The starting design is a 121-residue nanobody that lies across a helical stretch and the neighbouring strands of a WYL domain-containing protein from Bacteroidota. Every structure and outcome here is a prediction, with no binding measurement behind it.

Target sequence: MSTTYTPVDQDIMEYLEAEKNSLSTRVFYFGTGTELKEIKGKVTDLERKNSYEYYLKFDSGNEVRIDRIISYNLKPGPAYDEYDAYGLQCLTCQAGYDF

Starting nanobody: QVQLQESGGGLVQPGGSLRLSCAASGRSFIIGRMSWFRQAPGKEREFVATADFFRDTTFYADSVQGRFTVSRDNAKNTVYLQMNSLKPEDTAVYYCAIGVLEVGRPPGAYWGQGTQVTVSS

The two are predicted to dock like this:
């Protein structure tokens, strides 16, 4: 199930674009629904598509919509809080406790 | 599949210190938050500590605040619980737990098998 694009803060877009300076970037992101996906490679561009949708581009030709990025090289991405909330929900359910 | 292994437990005198380790292994997973729980004989499992290493936030149960500290070694997918000023009431099996999204699986919490901590004079 696709999600509506959520605008990403300018500061975070700058951090993502700076990955062009890294030799390699490991990105975890949401695919369909809560499906976790992973890509590792050389970031080549931060490309705007449509009105305000941005994609992180890799030398493999693959691309990732940036609002769905959970983490990039162990730094929090725009979707990290969503991922963390799912993790906390699972832990609370199985443990029977609330923090 | 993600697996967690606790270590570092043992027998220690009151006032002593121990450092527990929680090592994570597996393919294609993310650890951003890790939690410690403990269970004493005849008691229900209780929360000890949680840390979000991406946001650099921590939260501790009142009973351990100021005595226990969570940290990690980024190079080894290992997190630590430093326990200082240990008391007999800290005696328990300690578990680490991670809520993770694992590629190709539904969301779930993952628990280690536990490590025994015994504080006695």
């Amino acid at each position: 199930m696709s999600t509506t694009y959520t605008p990403v803060d300018q500061d975070i877009m700058e951090y993502l674009e700076a990955e062009k300076n890294s030799l390699s970037t490991r990105v975890f992101y949401f695919g369909t629904g809560t499906e976790l996906k992973e890509i590792k490679g050389k970031v080549t561009d931060l490309e705007r598509k449509n009105s305000y949708e941005y994609y992180l581009k890799f030398d493999s030709g693959n691309e990732v919509r940036i609002d769905r990025i959970i983490s990039y090289n162990l730094k929090p991405g725009p979707a990290y809080d969503e991922y963390d909330a799912y993790g906390l929900q699972c832990l609370t359910c199985q443990a029977g406790y609330d923090f | 599949q993600v697996q967690l292994q606790e270590s570092g437990g043992g027998l220690v005198q009151p006032g002593g210190s121990l450092r527990l380790s929680c090592a994570a292994s597996g393919r294609s997973f993310i650890i951003g938050r890790m939690s410690w729980f403990r269970q004493a004989p005849g008691k229900e499992r209780e929360f000890v500590a949680t840390a979000d290493f991406f946001r650099d936030t921590t939260f501790y149960a009142d009973s351990v605040q100021g005595r226990f500290t969570v940290s990690r070694d980024n190079a080894k997918n290992t997190v630590y619980l430093q326990m200082n000023s240990l008391k007999p009431e800290d005696t328990a099996v300690y578990y680490c737990a991670i809520g993770v999204l694992e590629v190709g699986r539904p969301p779930g919490a993952y628990w280690g098998q536990g490590t025994q901590v015994t504080v006695s004079s």

Numbering runs sequentially along each chain, not by an antibody scheme. The binder's CDR1 touches the target's F28, I70, Y83 and D84, while CDR2 settles around the target's P76 and Y80. CDR3 reaches target L36 and, with the framework, covers target L91. Each variant is compared with the parent, the best design so far.

Problem: Were the binder to carry V103→M, how would it fare against the parent?

Solution: Likely on par. In CDR3, valine rests against the target's strand residue L36, and methionine does the same. The longer side chain finds no new partner, and the parent stays.

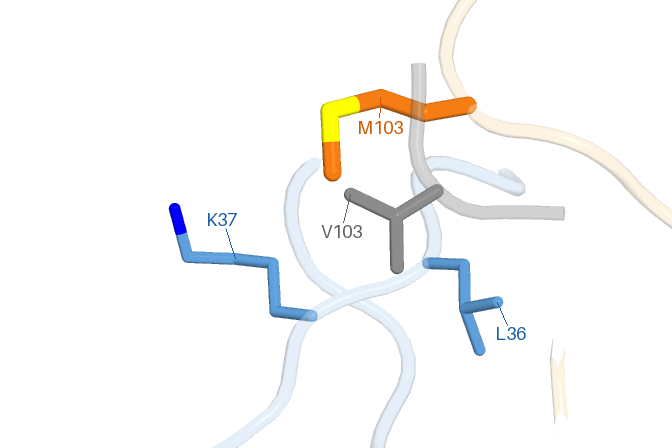
V103→M beside target L36 and K37, with the old side chain gray, the new one orange and the target's residues blue. In every panel, a dashed line is a polar contact in that particular model; some don't hold up in repeat predictions, and the text doesn't count them.

Problem: Does E102→L strengthen, weaken or preserve predicted binding?

Solution: It preserves it. This CDR3 position only grazes target L36, whether charged or hydrophobic, so its chemistry seems to matter little. The mutation is not kept.

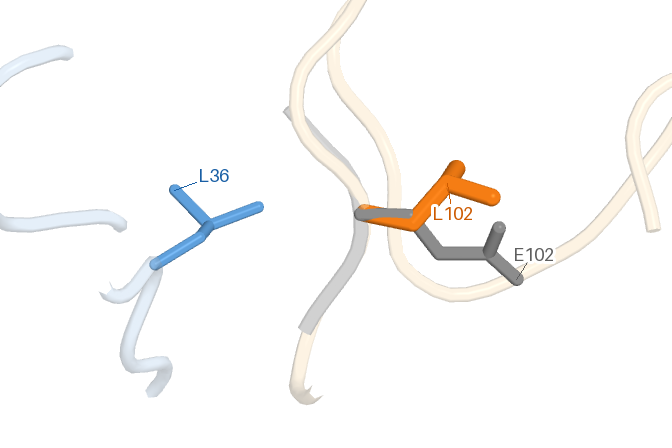
E102→L near target L36.

Problem: How does R33→I change affinity for the target?

Solution: It probably lowers it. The CDR1 arginine forms a salt bridge with target D84 and lies against L88 on the same helix. Isoleucine is shorter and uncharged, and the variant has no reliably modelled binding position. The lost charge pair is a plausible cause, and R33 stays.

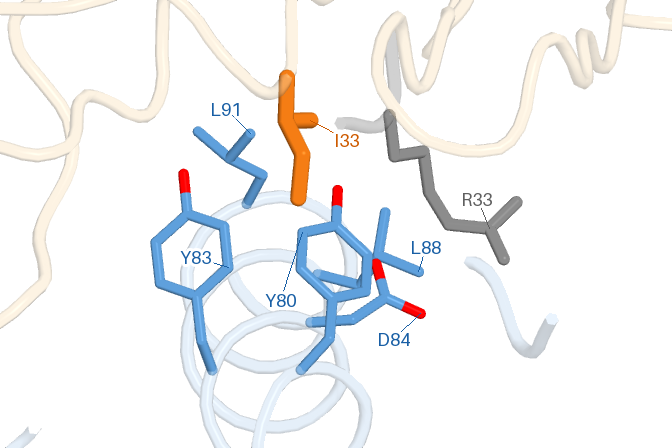
R33→I with target Y80, Y83, D84, L88 and L91.

Problem: Can you tell me whether A109→L improves or worsens binding?

Solution: It is predicted to improve it. Alanine, late in CDR3, touches target L91, while leucine also reaches G87. Glycine leaves room on a helix face, which the larger hydrophobic group plausibly fills. Elsewhere, binder S28 and I30 pick up target R26, and binder L101 loses target L36. This variant becomes the parent.

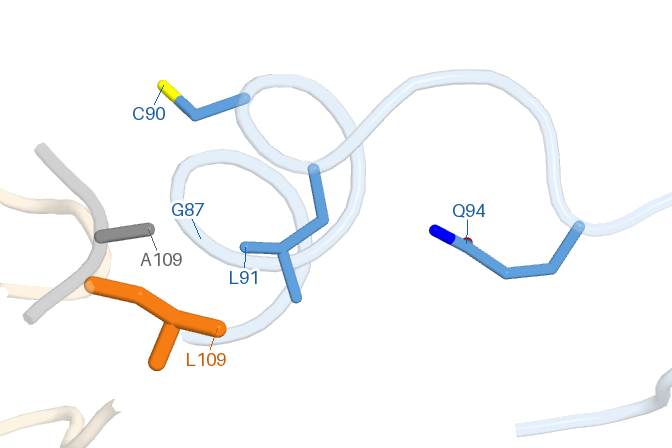
A109→L with target G87, C90, L91 and Q94.

Problem: With D52→R + P106→G, how would the binder compare with its parent?

Solution: Likely worse. The CDR2 aspartate hydrogen-bonds to and packs against target Y80, despite sitting near the like-charged D84. Arginine trades that hold for salt bridges to target D81 and D84, and the binder shifts. Position 106 in CDR3 has no lasting contact either way, though glycine could loosen the loop. Neither mutation can be blamed alone, and both are dropped.

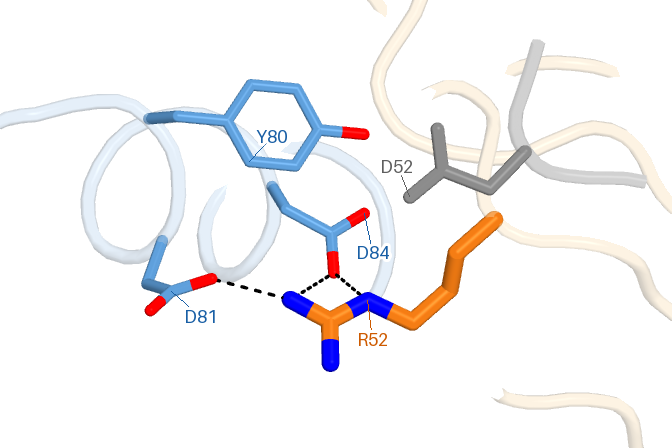
D52→R with target Y80, D81 and D84.

Problem: What is your best estimate of how S28→T + F54→L affects binding?

Solution: It preserves it, by this estimate. In CDR1, threonine loses the serine's hydrogen bonds to target R26 and E38. In CDR2, leucine keeps the phenylalanine's contacts with target L74, P76 and Y80 but gives up S71 and K75. The lost contacts appear dispensable, though the pair brings no gain and is not kept.

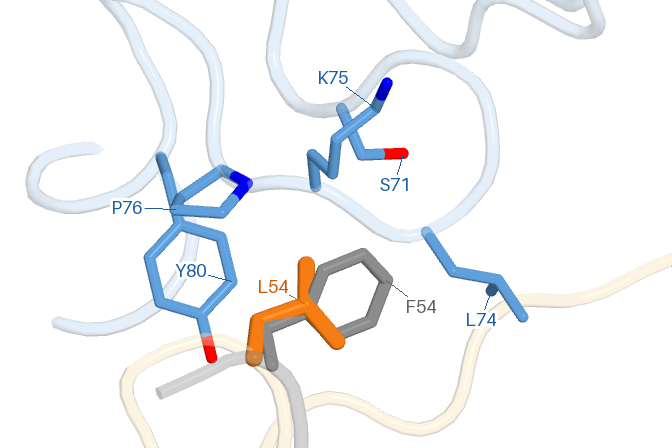
F54→L with target S71, L74, K75, P76 and Y80.

Problem: What does D52→H do to affinity?

Solution: It probably lowers it sharply. Histidine only brushes target Y80 and D84, the aspartate's hydrogen bond to Y80 is gone, and the binder shifts. The ring may fit this part of CDR2 poorly, outweighing any relief of charge repulsion. D52 stays.

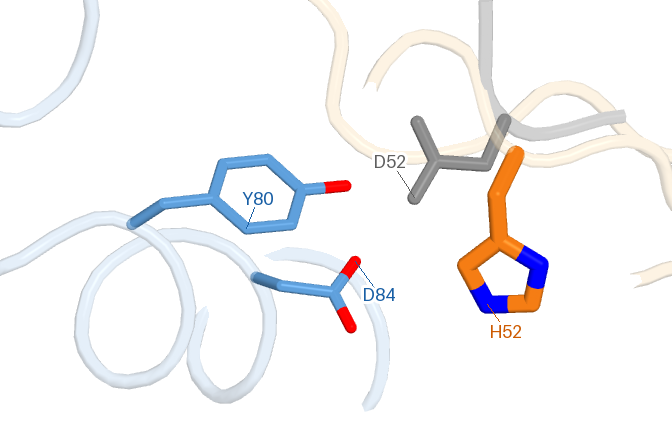
D52→H beside target Y80 and D84.

Problem: Does F59→Y improve or worsen binding?

Solution: It worsens it, in the prediction. The CDR2 phenylalanine lies against Y97 near the target's C-terminus, whereas tyrosine hardly reaches it. Binder V100 also loses a backbone hydrogen bond to target Y83. The added hydroxyl may disturb the ring's fit, and F59 stays.

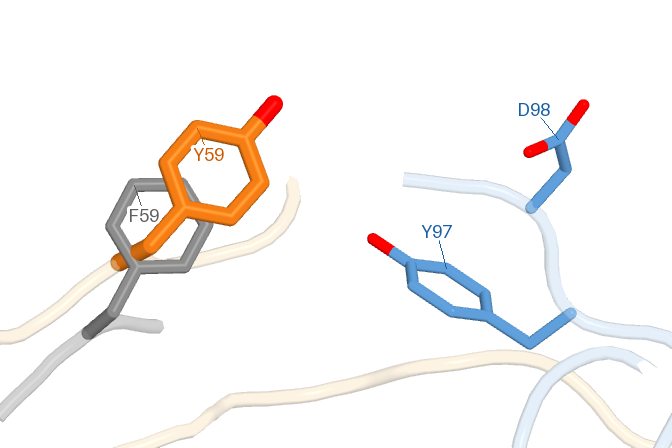
F59→Y near target Y97 and D98.

Problem: Were the binder to carry D52→V, how would it fare?

Solution: Likely worse than the parent. Valine still sits against target Y80 but cannot hydrogen-bond to it, and the binder shifts again. Nonpolar contact alone seems insufficient at this CDR2 position, so the mutation is dropped.

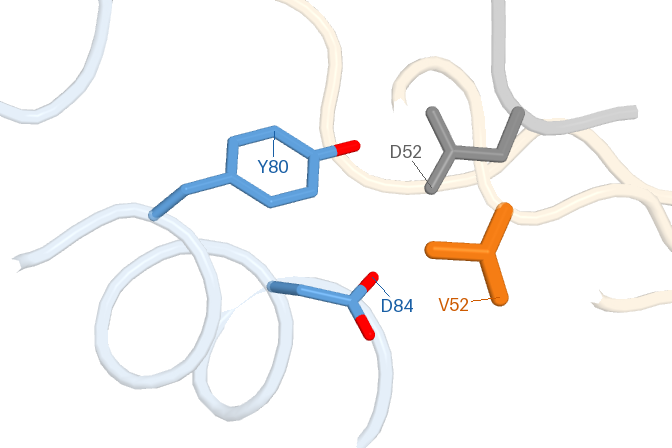
D52→V beside target Y80 and D84.

Problem: Would you expect G32→T to strengthen, weaken or preserve binding?

Solution: It strengthens it, by this estimate. The CDR1 glycine scarcely meets target Y80, while threonine nestles against both Y80 and Y83. A small branched side chain appears to fill unused space by these aromatic rings. The new parent carries G32→T + A109→L.

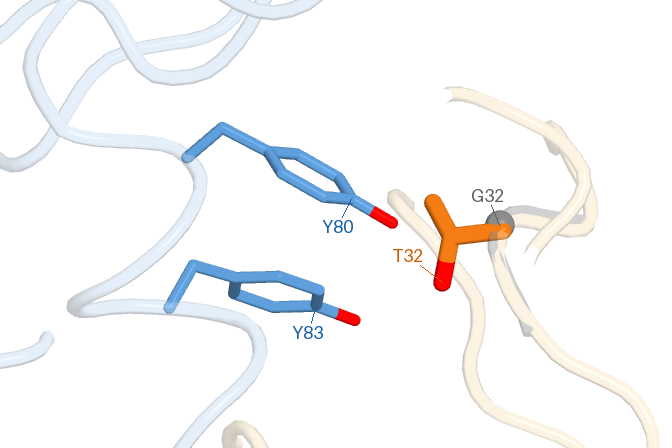
G32→T with target Y80 and Y83.

Problem: How does L101→S change affinity for the target?

Solution: It probably lowers it a great deal. This CDR3 leucine contacts target F28, I70 and Y83, a hydrophobic patch where strands meet helix. Serine hydrogen-bonds to Y83 through both side chain and backbone but loses the packing. The polar bonds seem a poor exchange, and L101 stays.

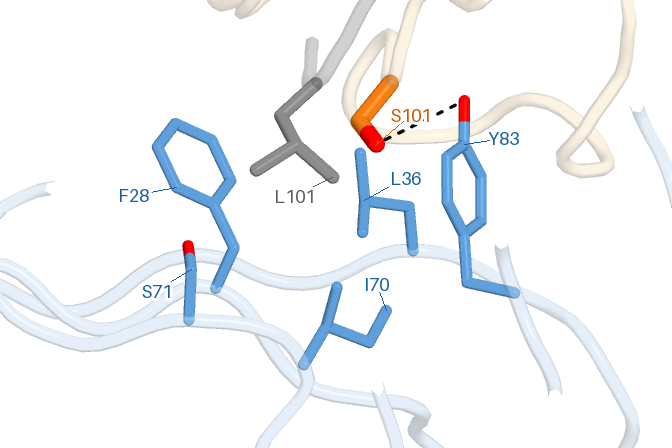
L101→S with target F28, L36, I70, S71 and Y83.

Problem: Can you tell me whether D52→N improves or worsens binding?

Solution: Neither; the prediction looks neutral. Asparagine retains the aspartate's packing and hydrogen bond with target Y80 and adds a hydrogen bond to D84. Arginine, histidine and valine all lacked the Y80 bond, which suggests that it and a compact shape matter more than charge. The parent keeps D52.

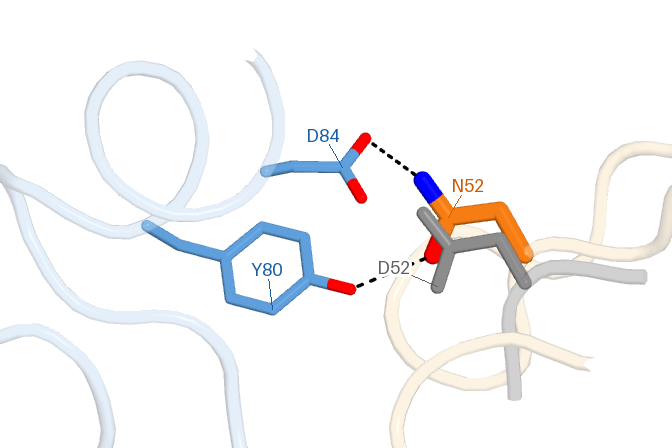
D52→N beside target Y80 and D84.

Problem: With L101→K, how would the binder compare with its parent?

Solution: Likely far worse. Lysine still touches target Y83 and makes a backbone hydrogen bond to it, but leaves F28 and I70, which leucine covers. A charged tip is presumably unwelcome in this nonpolar patch. The parent is unchanged.

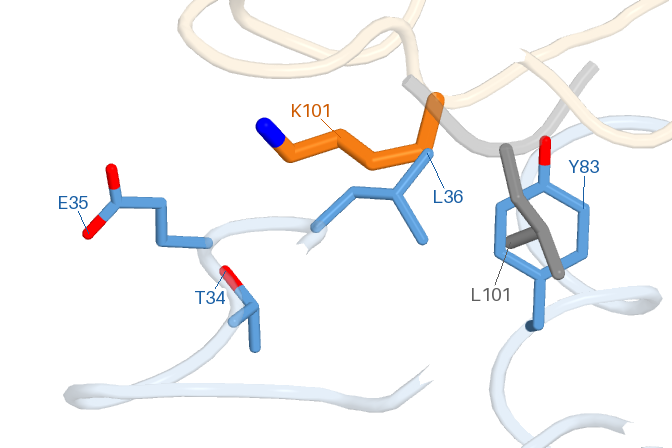
L101→K with target T34, E35, L36 and Y83, the old binder laid onto the new pose.

Problem: Does R105→K strengthen, weaken or preserve binding?

Solution: It preserves it, by this estimate. The CDR3 arginine only skims target L36. With lysine, binder positions 104 and 105 both make backbone hydrogen bonds to the L36 backbone, while binder S28 and I30 lose target R26. These changes may offset each other, and R105 stays.

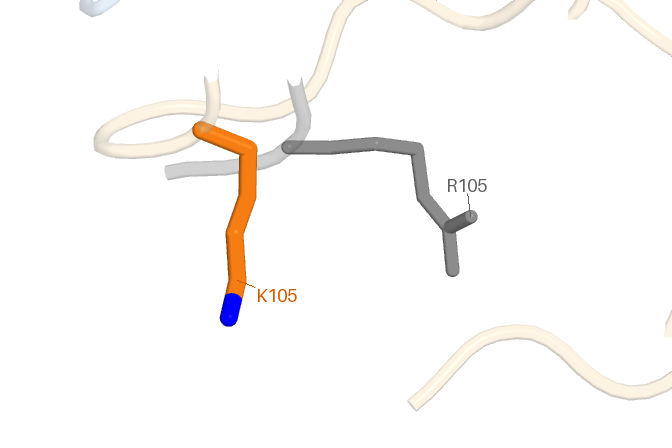
R105→K, with no target residue close enough to be drawn.

Problem: What does F54→I + P107→I do to affinity?

Solution: It probably leaves it unchanged. In CDR2, isoleucine keeps all the phenylalanine's target partners except S71. In CDR3, isoleucine holds the proline's contacts with target L36, Y83 and Y86 and exchanges T34 for F30. Similar hydrophobic coverage may explain the tie, and the pair is not adopted.

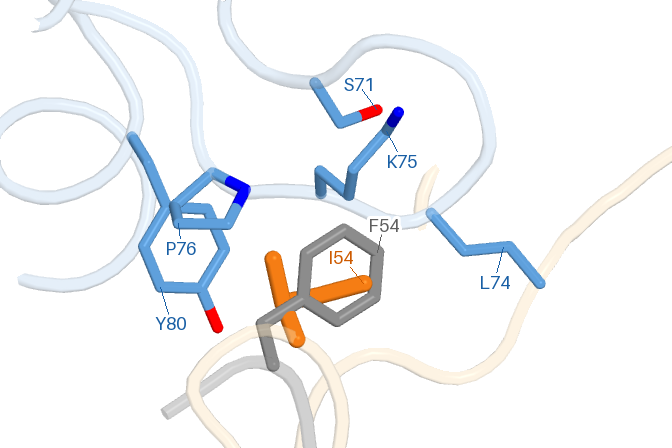
F54→I with target S71, L74, K75, P76 and Y80.

Problem: Does L101→F improve or worsen binding?

Solution: It is predicted to worsen it. Phenylalanine keeps target F28 and Y83, adds a backbone hydrogen bond to Y83, and touches L36 instead of I70. Binder T32 also comes away from target Y80. The penalty is smaller than for serine or lysine, suggesting that the patch favors hydrophobic groups but fits leucine's shape best. L101 stays.

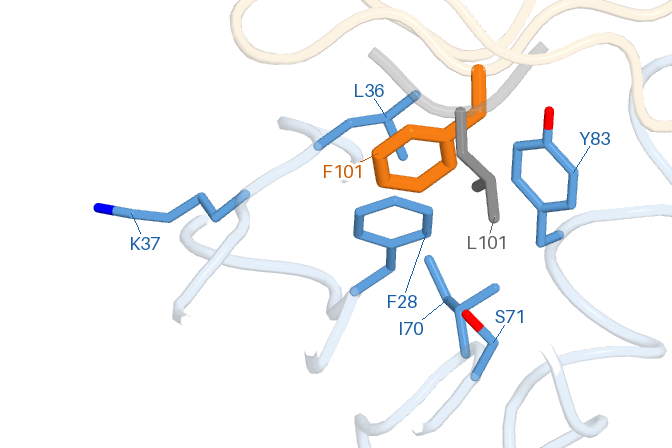
L101→F with target F28, L36, K37, I70, S71 and Y83.

Problem: Were the binder to carry F54→I + G108→P, how would it fare?

Solution: Likely better than the parent. Isoleucine again contacts target L74, K75, P76 and Y80 without S71. The CDR3 glycine only brushes target Y86 and G87, whereas proline sits against Y86 and C90 and may stiffen the loop. Binder T32 gains a hydrogen bond to target Y83, while binder T50 and F59 lose target F99. The earlier tie involving F54→I hints that proline supplies the gain, but neither mutation is tested alone. Both are kept.

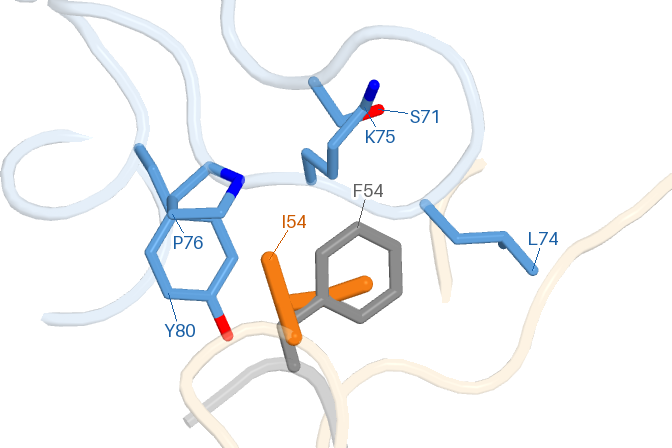
F54→I among target S71, L74, K75, P76 and Y80.

The best design overall carries G32→T + F54→I + G108→P + A109→L. It is predicted to bind far better than the starting design, and its interface is modelled with confidence.

Final nanobody: QVQLQESGGGLVQPGGSLRLSCAASGRSFIITRMSWFRQAPGKEREFVATADFIRDTTFYADSVQGRFTVSRDNAKNTVYLQMNSLKPEDTAVYYCAIGVLEVGRPPPLYWGQGTQVTVSS

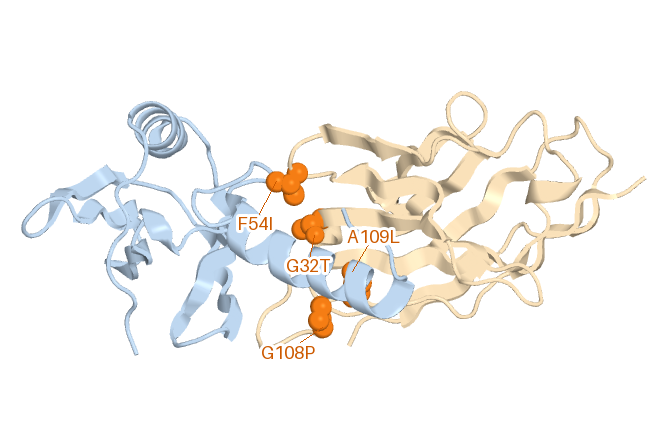
The whole final complex, with the target pale blue, the binder pale orange and the side chains that differ from the start as orange spheres.

The predictions favor a binder that closely covers the target's helical surface from Y80 to L91. Three binder positions appear to anchor it: leucine at 101 against target F28, I70 and Y83, arginine at 33 paired with target D84, and aspartate or asparagine at 52 hydrogen-bonded to target Y80.

Around these anchors, the predictions favor modest side chains that fill gaps: threonine at binder 32 against the target's Y80 and Y83, leucine at 109 against its C90 and L91, and probably proline at 108 against its Y86 and C90. Binder 54 appears to accept phenylalanine, leucine or isoleucine along the target's L74–P76 loop, and binder 102, 103 and 105 tolerate the swaps tried without gain.

The predictions argue against serine, lysine or phenylalanine at binder 101, losing the arginine at 33, and tyrosine at 59. They also disfavor side chains at 52 that give up the hydrogen bond to target Y80, even when these remove the nearby clash of charges.